A binder for this site on a BON domain-containing protein has to reconcile two kinds of chemistry. Tryptophan, isoleucine and leucine side chains offer nonpolar surface, but they lie among charged groups that are costly to remove from water without a partner. The binder here is an antibody Fv. All structures and binding effects described are computed, and none has been tested by experiment.

Target: MAGPIDLEVNRQVRKILIRHWIDLGRVLFRSVQGSVTVRGTLERIAGVSEPLTPTIVATIFFELKRAPDVRRLTVDLTNWKEEAGNWKRVEASDITPAAPPSTGVGGTYRIADSTP

Starting Fv: VH: DVQLQESGPSLVKPSQTLSLTCSVTGDSRSVRYISWIRKFPGNRLEYMGYVDESGDTVYNPSLKSRISITRDTSKNQYYLDLNSVTTEDTATYYCANMPPNYWGQGTLVTVSA VL: DIVLTQSPATLSVTPGNSVSLSCRASQSVSHFLHWYQQKSHESPRLLIKFATSRVSGIPSRFSGSGSGTDFTLSINSVETEDFGMYFCQQSYSDPGTFGGGTKLEIK

Predicted complex (target, then binder):
Amino acid sequence: MAGPIDLEVNRQVRKILIRHWIDLGRVLFRSVQGSVTVRGTLERIAGVSEPLTPTIVATIFFELKRAPDVRRLTVDLTNWKEEAGNWKRVEASDITPAAPPSTGVGGTYRIADSTP
Amino acid sequence: DVQLQESGPSLVKPSQTLSLTCSVTGDSRSVRYISWIRKFPGNRLEYMGYVDESGDTVYNPSLKSRISITRDTSKNQYYLDLNSVTTEDTATYYCANMPPNYWGQGTLVTVSA
Amino acid sequence: DIVLTQSPATLSVTPGNSVSLSCRASQSVSHFLHWYQQKSHESPRLLIKFATSRVSGIPSRFSGSGSGTDFTLSINSVETEDFGMYFCQQSYSDPGTFGGGTKLEIK
């Protein structure tokens, strides 16, 4: 169960992702006692945004790891993988058709912010 | 290809609530977040806040006690309520996506007795 | 609360000349600074994203530079269609904030 500190951690994660113009409709994140999981597809918002580069992806996750009260970061993306400290986009030839989809039903991985 | 359009009253009396609607048509996948932004008569822009796909909101701290941004996903409509308006709230109000690269045409709201 | 200060407030220029518009942030926004143009009776248009990256379709006479607290929008050889308002906007803190704007007008 998410606690009060997880609401603030989720706000910080959201702020960092939005700062980089990440499409939050394609990525799911959730904090439980400061352990953050990021899943789904990491892409910038279409239109005026350029595609992410390995350098920008590394920067994003470096910022997430340093965010206040983030104790652990687990990344399970469909379109990026980390190998030996380097990020690589998953090529079309490497994509399996069975990758789990993001869902908004019952088991959602996104935690809504509560503000007074 | 997406279109945003603001609608609502053009005249509101002081102390009332200003209520506006943003209607989104076309490819709504490019518009997952709706921001409200206003332009004052002196050409200053103010980012009022936004609502995301989950219904979570972020507001400008200067407006936090007076502002509400909501949505109705079944109608593809987004709403701005600004309580207790004064003549200083006279502005052209825009809805836009986030980041604001798609904007509505804007609607002028005058707050006057 | 990040305040963006744009200068000058008004800039008069003869078409064909070049200009620079300044945006200064009250604290570092890294490269998360964007430039918008708004012509009379139009909605704002995004010109430059992430301080230096020109949006597709924006003429090459527009360029952005800077990082941290000091940013510049440059317009090389101003054309008559360029007159209007220019705003900087930061996305480092959420929600973003706009600068006060610079009016570019014909001399």

Numbering is sequential along each chain, and residues without a heavy-chain or light-chain label belong to the target. Each candidate is compared with its parent, the best design so far, and its edits are kept only where stated.

## Heavy-chain R32L

In the starting design, heavy-chain R32 lies against G25 and forms a salt bridge with D23. With heavy-chain R32L in place, the target is predicted to be engaged better, and the edit is kept. Leucine only grazes those residues, so the contacts do not explain the gain. Perhaps the salt bridge does not repay the cost of desolvating arginine.

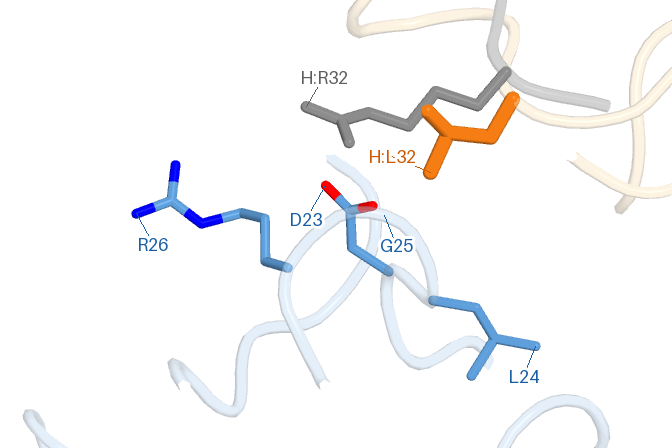
Heavy-chain R32L (old side chain gray, new orange) beside target D23, L24, G25 and R26 (blue). Each close-up shows one of several predicted models, with close polar atoms joined by dashes; a bond that most other predictions lack is treated as absent in the text.

## Heavy-chain Y33F, light-chain Y92W/D94S

These edits replace heavy-chain Y33, which contacts L24, and light-chain Y92 and D94, which meet R19 and K15 respectively. On a first computed reading, they seem to hurt binding badly. No reliable bound arrangement emerges, and the loss cannot be assigned to one edit.

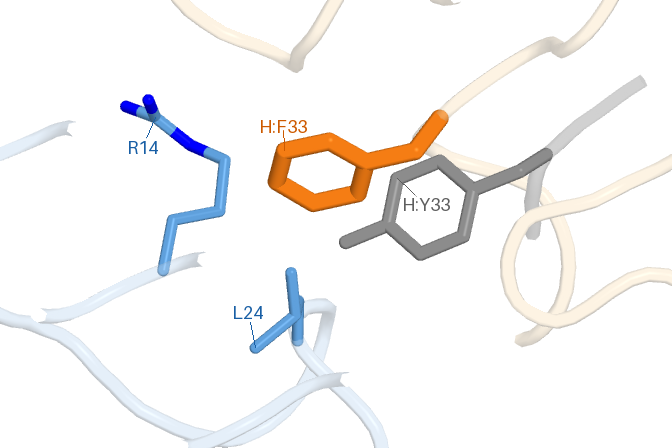
Heavy-chain Y33F with target R14 and L24.

## Heavy-chain Y50G, light-chain F32N/F50E

Heavy-chain Y50 hydrogen-bonds to R14, light-chain F32 covers R19 and H20, and light-chain F50 rests on W21 and R44. There is reason to expect that replacing all three makes binding much weaker. The complex cannot be modelled with confidence, plausibly because so much aromatic surface disappears at once.

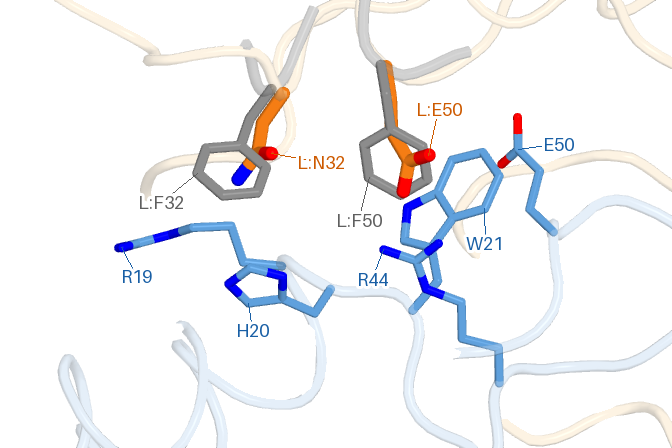
Light-chain F32N/F50E, overlaid on the parent pose, with target R19, H20, W21, R44 and E50.

## Heavy-chain N101Q

Heavy-chain N101 sits against V48. Grafting the longer glutamine onto the parent loosens its predicted grip. The V48 contact survives and light-chain F50 additionally reaches H20, so the contacts leave the decline unexplained.

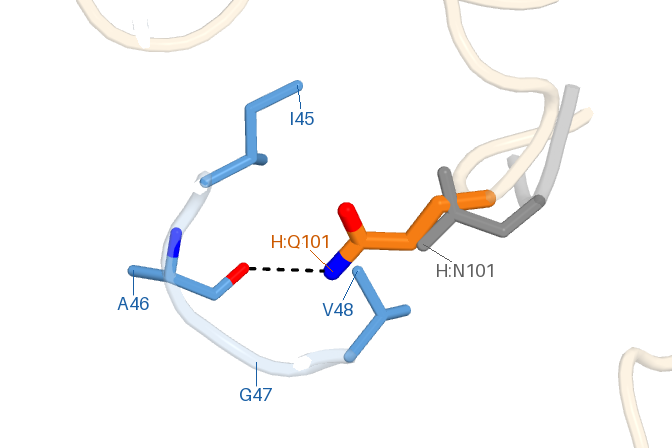
Heavy-chain N101Q with target I45, A46, G47 and V48.

## Heavy-chain R29Q/E53I/P99E

Heavy-chain R29 has no stable partner, heavy-chain E53 brushes L24 and G25, and heavy-chain P99 lies against W21. What this variant does to modelled binding is reduce it sharply. Its placement is uncertain. A carboxylate beside the tryptophan may be unfavorable, although that edit is not isolated.

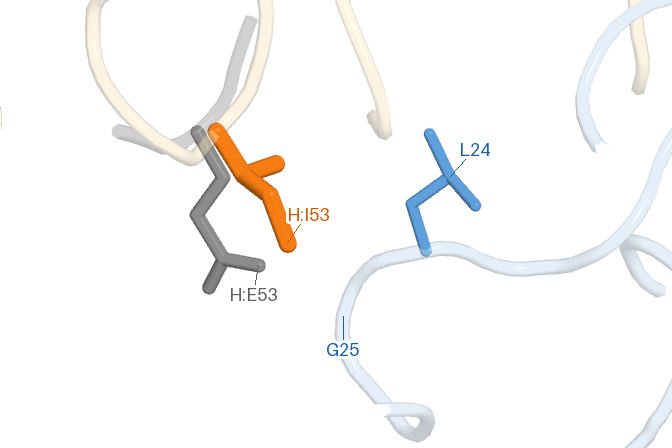
Heavy-chain E53I, overlaid on the parent pose, with target L24 and G25.

## Heavy-chain Y33W, light-chain S53L/D94Y

Heavy-chain Y33 contacts L24, light-chain S53 hydrogen-bonds to E50, and light-chain D94 meets K15. With these edits in place, predicted engagement is far worse. Tryptophan retains L24 and both new rings reach I18, but the edited light-chain positions release E50 and K15. The added packing apparently cannot replace those polar pairings.

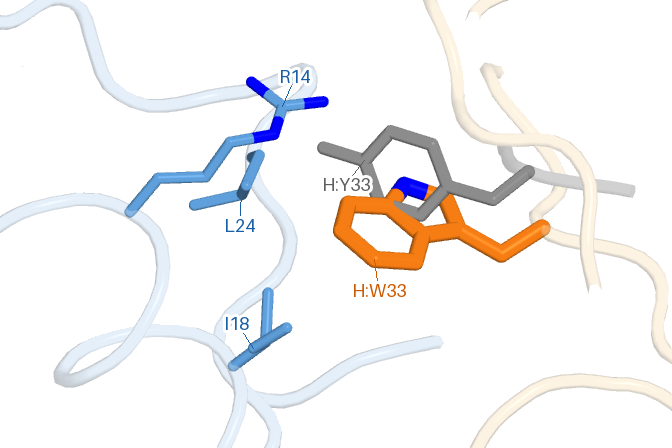
Heavy-chain Y33W with target R14, I18 and L24.

## Heavy-chain P99H

Histidine replaces the CDR-H3 proline that touches W21. In the model, this seems to hurt binding severely, and no dependable pose results. Proline probably supplies a compact nonpolar surface and a loop shape that larger, more polar residues reproduce poorly.

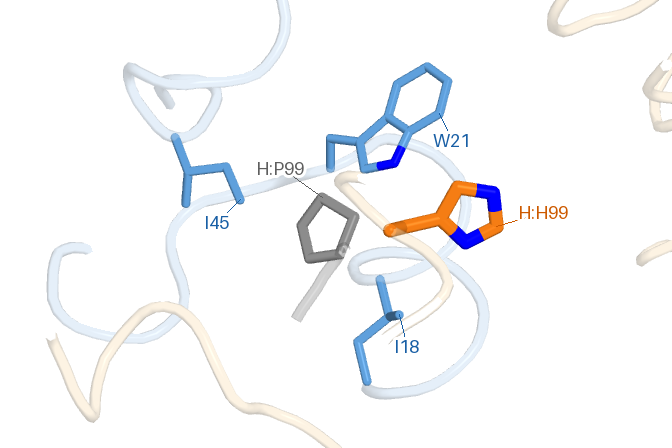
Heavy-chain P99H with target I18, W21 and I45.

## Light-chain D94Q

This edit neutralizes and lengthens the CDR-L3 aspartate beside K15. There is reason to expect much weaker binding. Glutamine contacts I18 instead. Given the serine and tyrosine candidates too, negative charge appears valuable beside this basic helix.

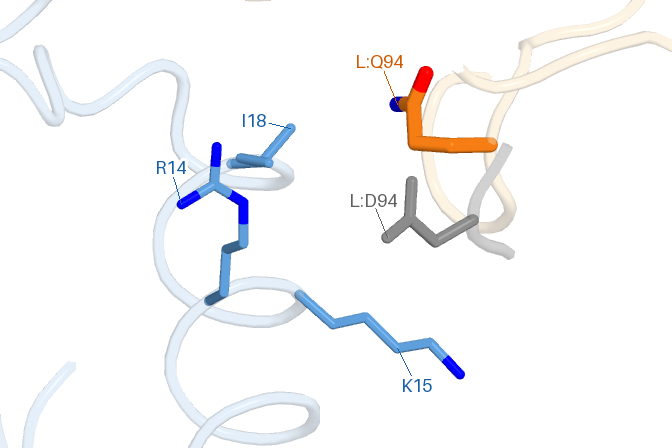
Light-chain D94Q with target R14, K15 and I18.

## Light-chain F32V

Light-chain F32, in CDR-L1, spans R19 and H20. Introducing valine greatly loosens the parent's predicted grip and leaves the pose unresolved. A short, branched side chain probably cannot replace a flat ring against arginine and histidine.

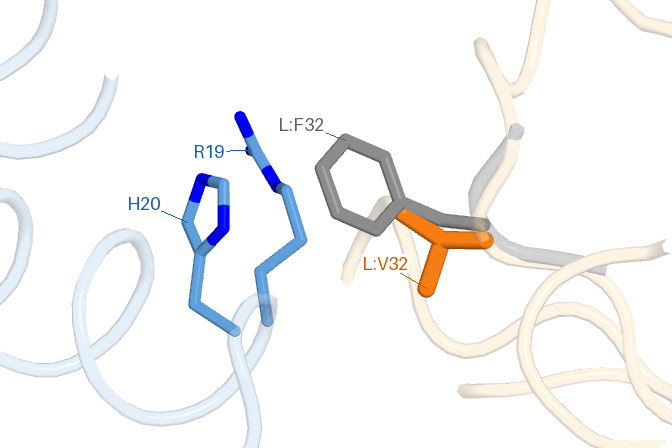
Light-chain F32V, overlaid on the parent pose, with target R19 and H20.

## Heavy-chain Y33S

Serine replaces the CDR-H1 tyrosine resting on L24. The variant's computed effect is to reduce binding. Serine finds no lasting partner, and although heavy-chain E53 now contacts L24, this seems not to compensate for the missing ring.

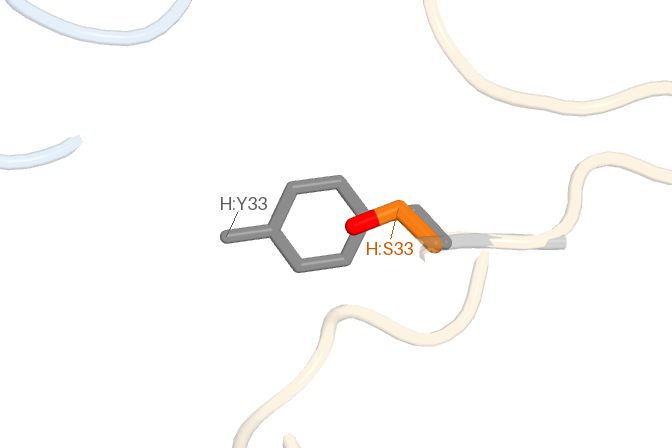
Heavy-chain Y33S, with the parent overlaid on the new pose and no target residue near enough to draw.

## Heavy-chain R29V/N101Q, light-chain F32Y

Heavy-chain R29 is unengaged, heavy-chain N101 touches V48, and light-chain F32 covers R19 and H20. With all three replaced, the target is predicted to be engaged far worse, in no well-defined pose. Heavy-chain N101Q alone costs less, suggesting that at least one other edit contributes.

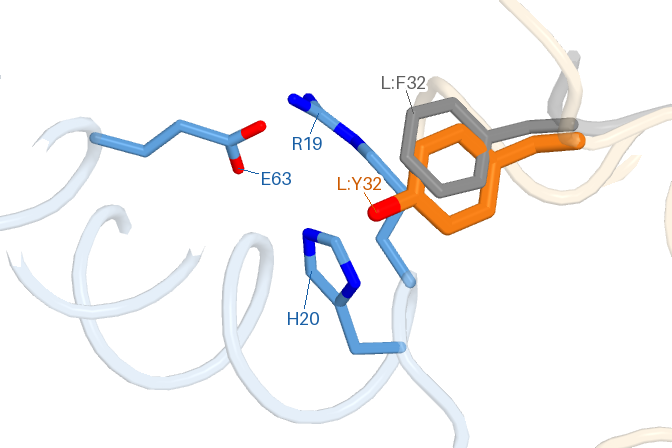
Light-chain F32Y, overlaid on the parent pose, with target R19, H20 and E63.

## Heavy-chain R29M

Methionine replaces a CDR-H1 arginine that makes no persistent target contact. As modelled, the edit seems to hurt binding. Methionine is equally unengaged, but the pose shifts, separating light-chain S53 from E50 and light-chain D94 from K15. The effect is presumably indirect.

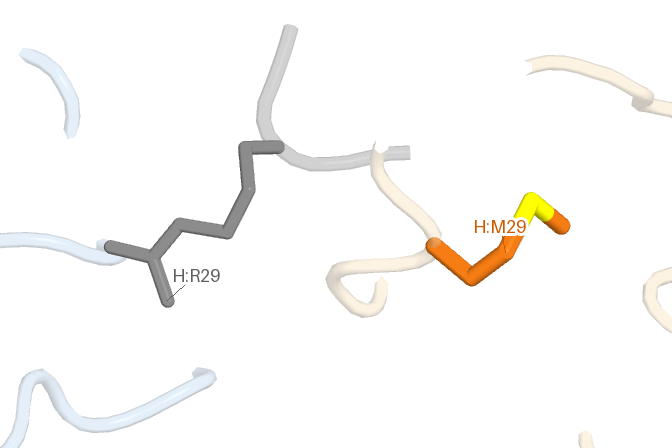
Heavy-chain R29M, with the parent overlaid on the new pose and no target residue within drawing range.

## Heavy-chain P99Y, light-chain F50I/S91N

Heavy-chain P99 and light-chain F50 both contact W21, the latter also R44, while light-chain S91 skims R19 and W21. There is reason to expect that these edits weaken binding. In a shifted pose, tyrosine contacts I18, W21 and I45 and hydrogen-bonds to the I22 backbone, isoleucine meets H20 and W21, and asparagine meets R19. Losing the light-chain contacts with R44 and K15 may outweigh these gains.

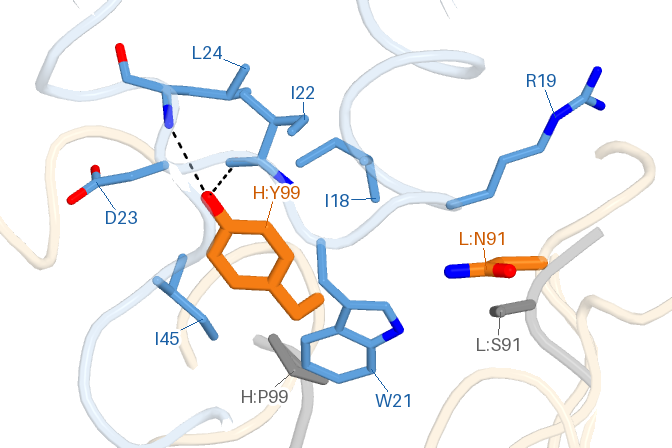
Heavy-chain P99Y and light-chain S91N with target residues including I18, R19, W21, I22 and I45.

## Light-chain S91T

Light-chain S91 lightly touches R19 and W21. Grafting threonine onto the parent loosens its modelled grip. Threonine grazes only R19, and the pose shifts, bringing light-chain F50 onto H20 and light-chain D94 off K15. The added methyl group may be hard to accommodate.

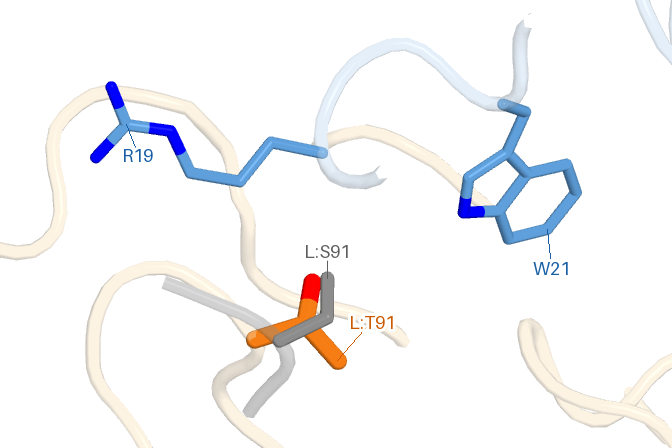
Light-chain S91T with target R19 and W21.

## Heavy-chain E53H

Histidine replaces the CDR-H2 glutamate that brushes L24 and G25. What this variant does to predicted binding is improve it, and it becomes the parent. Histidine settles against both residues and hydrogen-bonds to the L24 backbone. A polar ring seems to suit this loop, which offers both nonpolar surface and peptide groups.

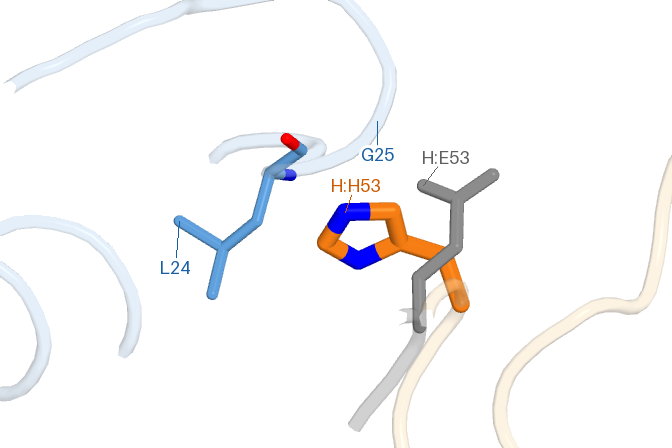
Heavy-chain E53H with target L24 and G25.

## Heavy-chain H53F/N101Y, light-chain R54Y

Heavy-chain H53 holds L24 and G25, heavy-chain N101 now grazes G47, and light-chain R54 lacks a steady partner. With these edits in place, computed engagement is far worse. The pose shifts: heavy-chain Y101 reaches V48, but the other new rings make no lasting contact. Heavy-chain Y33 turns to R14 and I18, giving up its hydrogen bond to L24, and heavy-chain Y50 loses its bond to R14. Phenylalanine's inability to hydrogen-bond like histidine may contribute.

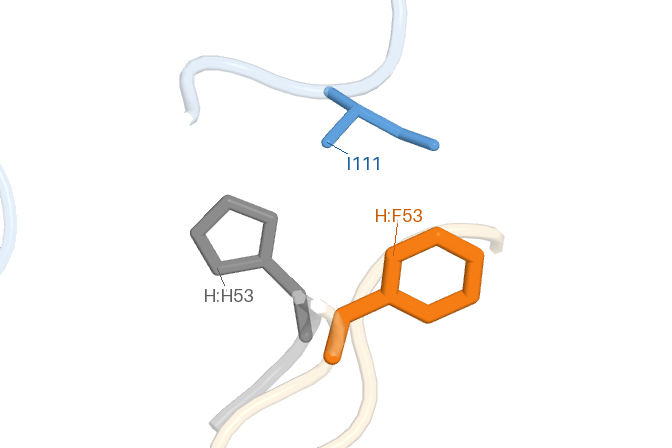
Heavy-chain H53F and target I111, with the parent overlaid on the new pose.

## Heavy-chain D56E, light-chain S91G/S93E

Neither heavy-chain D56 nor light-chain S93 has a stable contact, and light-chain S91 skims R19 and W21. There is reason to expect that these edits strengthen binding, and all are kept. Light-chain E93 forms a salt bridge with K15, heavy-chain E56 just reaches R14, and light-chain G91 grazes R19. Better charge complementarity is a plausible cause, though no edit is tested alone.

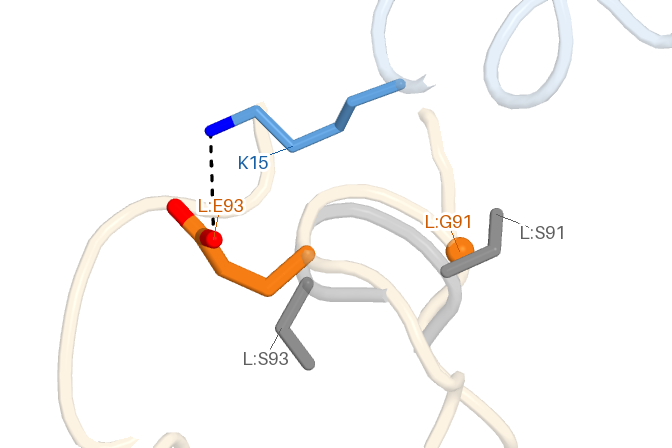
Light-chain S91G/S93E and target K15, with the parent overlaid on the new pose.

## The resulting interface

The best design combines heavy-chain R32L/E53H/D56E with light-chain S91G/S93E. It is predicted to bind far better than the starting Fv, through a confidently modelled interface.

Final Fv: VH: DVQLQESGPSLVKPSQTLSLTCSVTGDSRSVLYISWIRKFPGNRLEYMGYVDHSGETVYNPSLKSRISITRDTSKNQYYLDLNSVTTEDTATYYCANMPPNYWGQGTLVTVSA VL: DIVLTQSPATLSVTPGNSVSLSCRASQSVSHFLHWYQQKSHESPRLLIKFATSRVSGIPSRFSGSGSGTDFTLSINSVETEDFGMYFCQQGYEDPGTFGGGTKLEIK

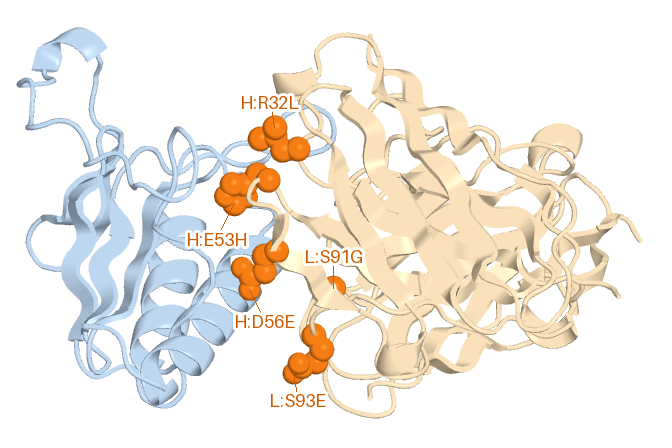
The final complex, with the target pale blue, the binder pale orange and side chains changed from the start as orange spheres.

The predictions favor acidic side chains facing the basic helix. Heavy-chain D52 and light-chain D94 pair with R14, which heavy-chain Y50 also hydrogen-bonds, and light-chain E93 pairs with K15. Nearby they favor close packing: heavy-chain M98 on I18, light-chain F32 across R19 and H20, and heavy-chain P99 with light-chain H34, K49 and F50 around W21. Rings capable of hydrogen bonding, heavy-chain Y33 and H53, suit L24, while light-chain S53 offers E50 a small polar partner.

They disfavor neutralizing light-chain D94, shrinking the interface aromatics, replacing heavy-chain P99, and enlarging light-chain position 91 or heavy-chain position 101. Contacts alone are an incomplete guide: the models prefer leucine to a salt-bridging arginine at heavy-chain position 32, yet favor keeping the unengaged heavy-chain R29.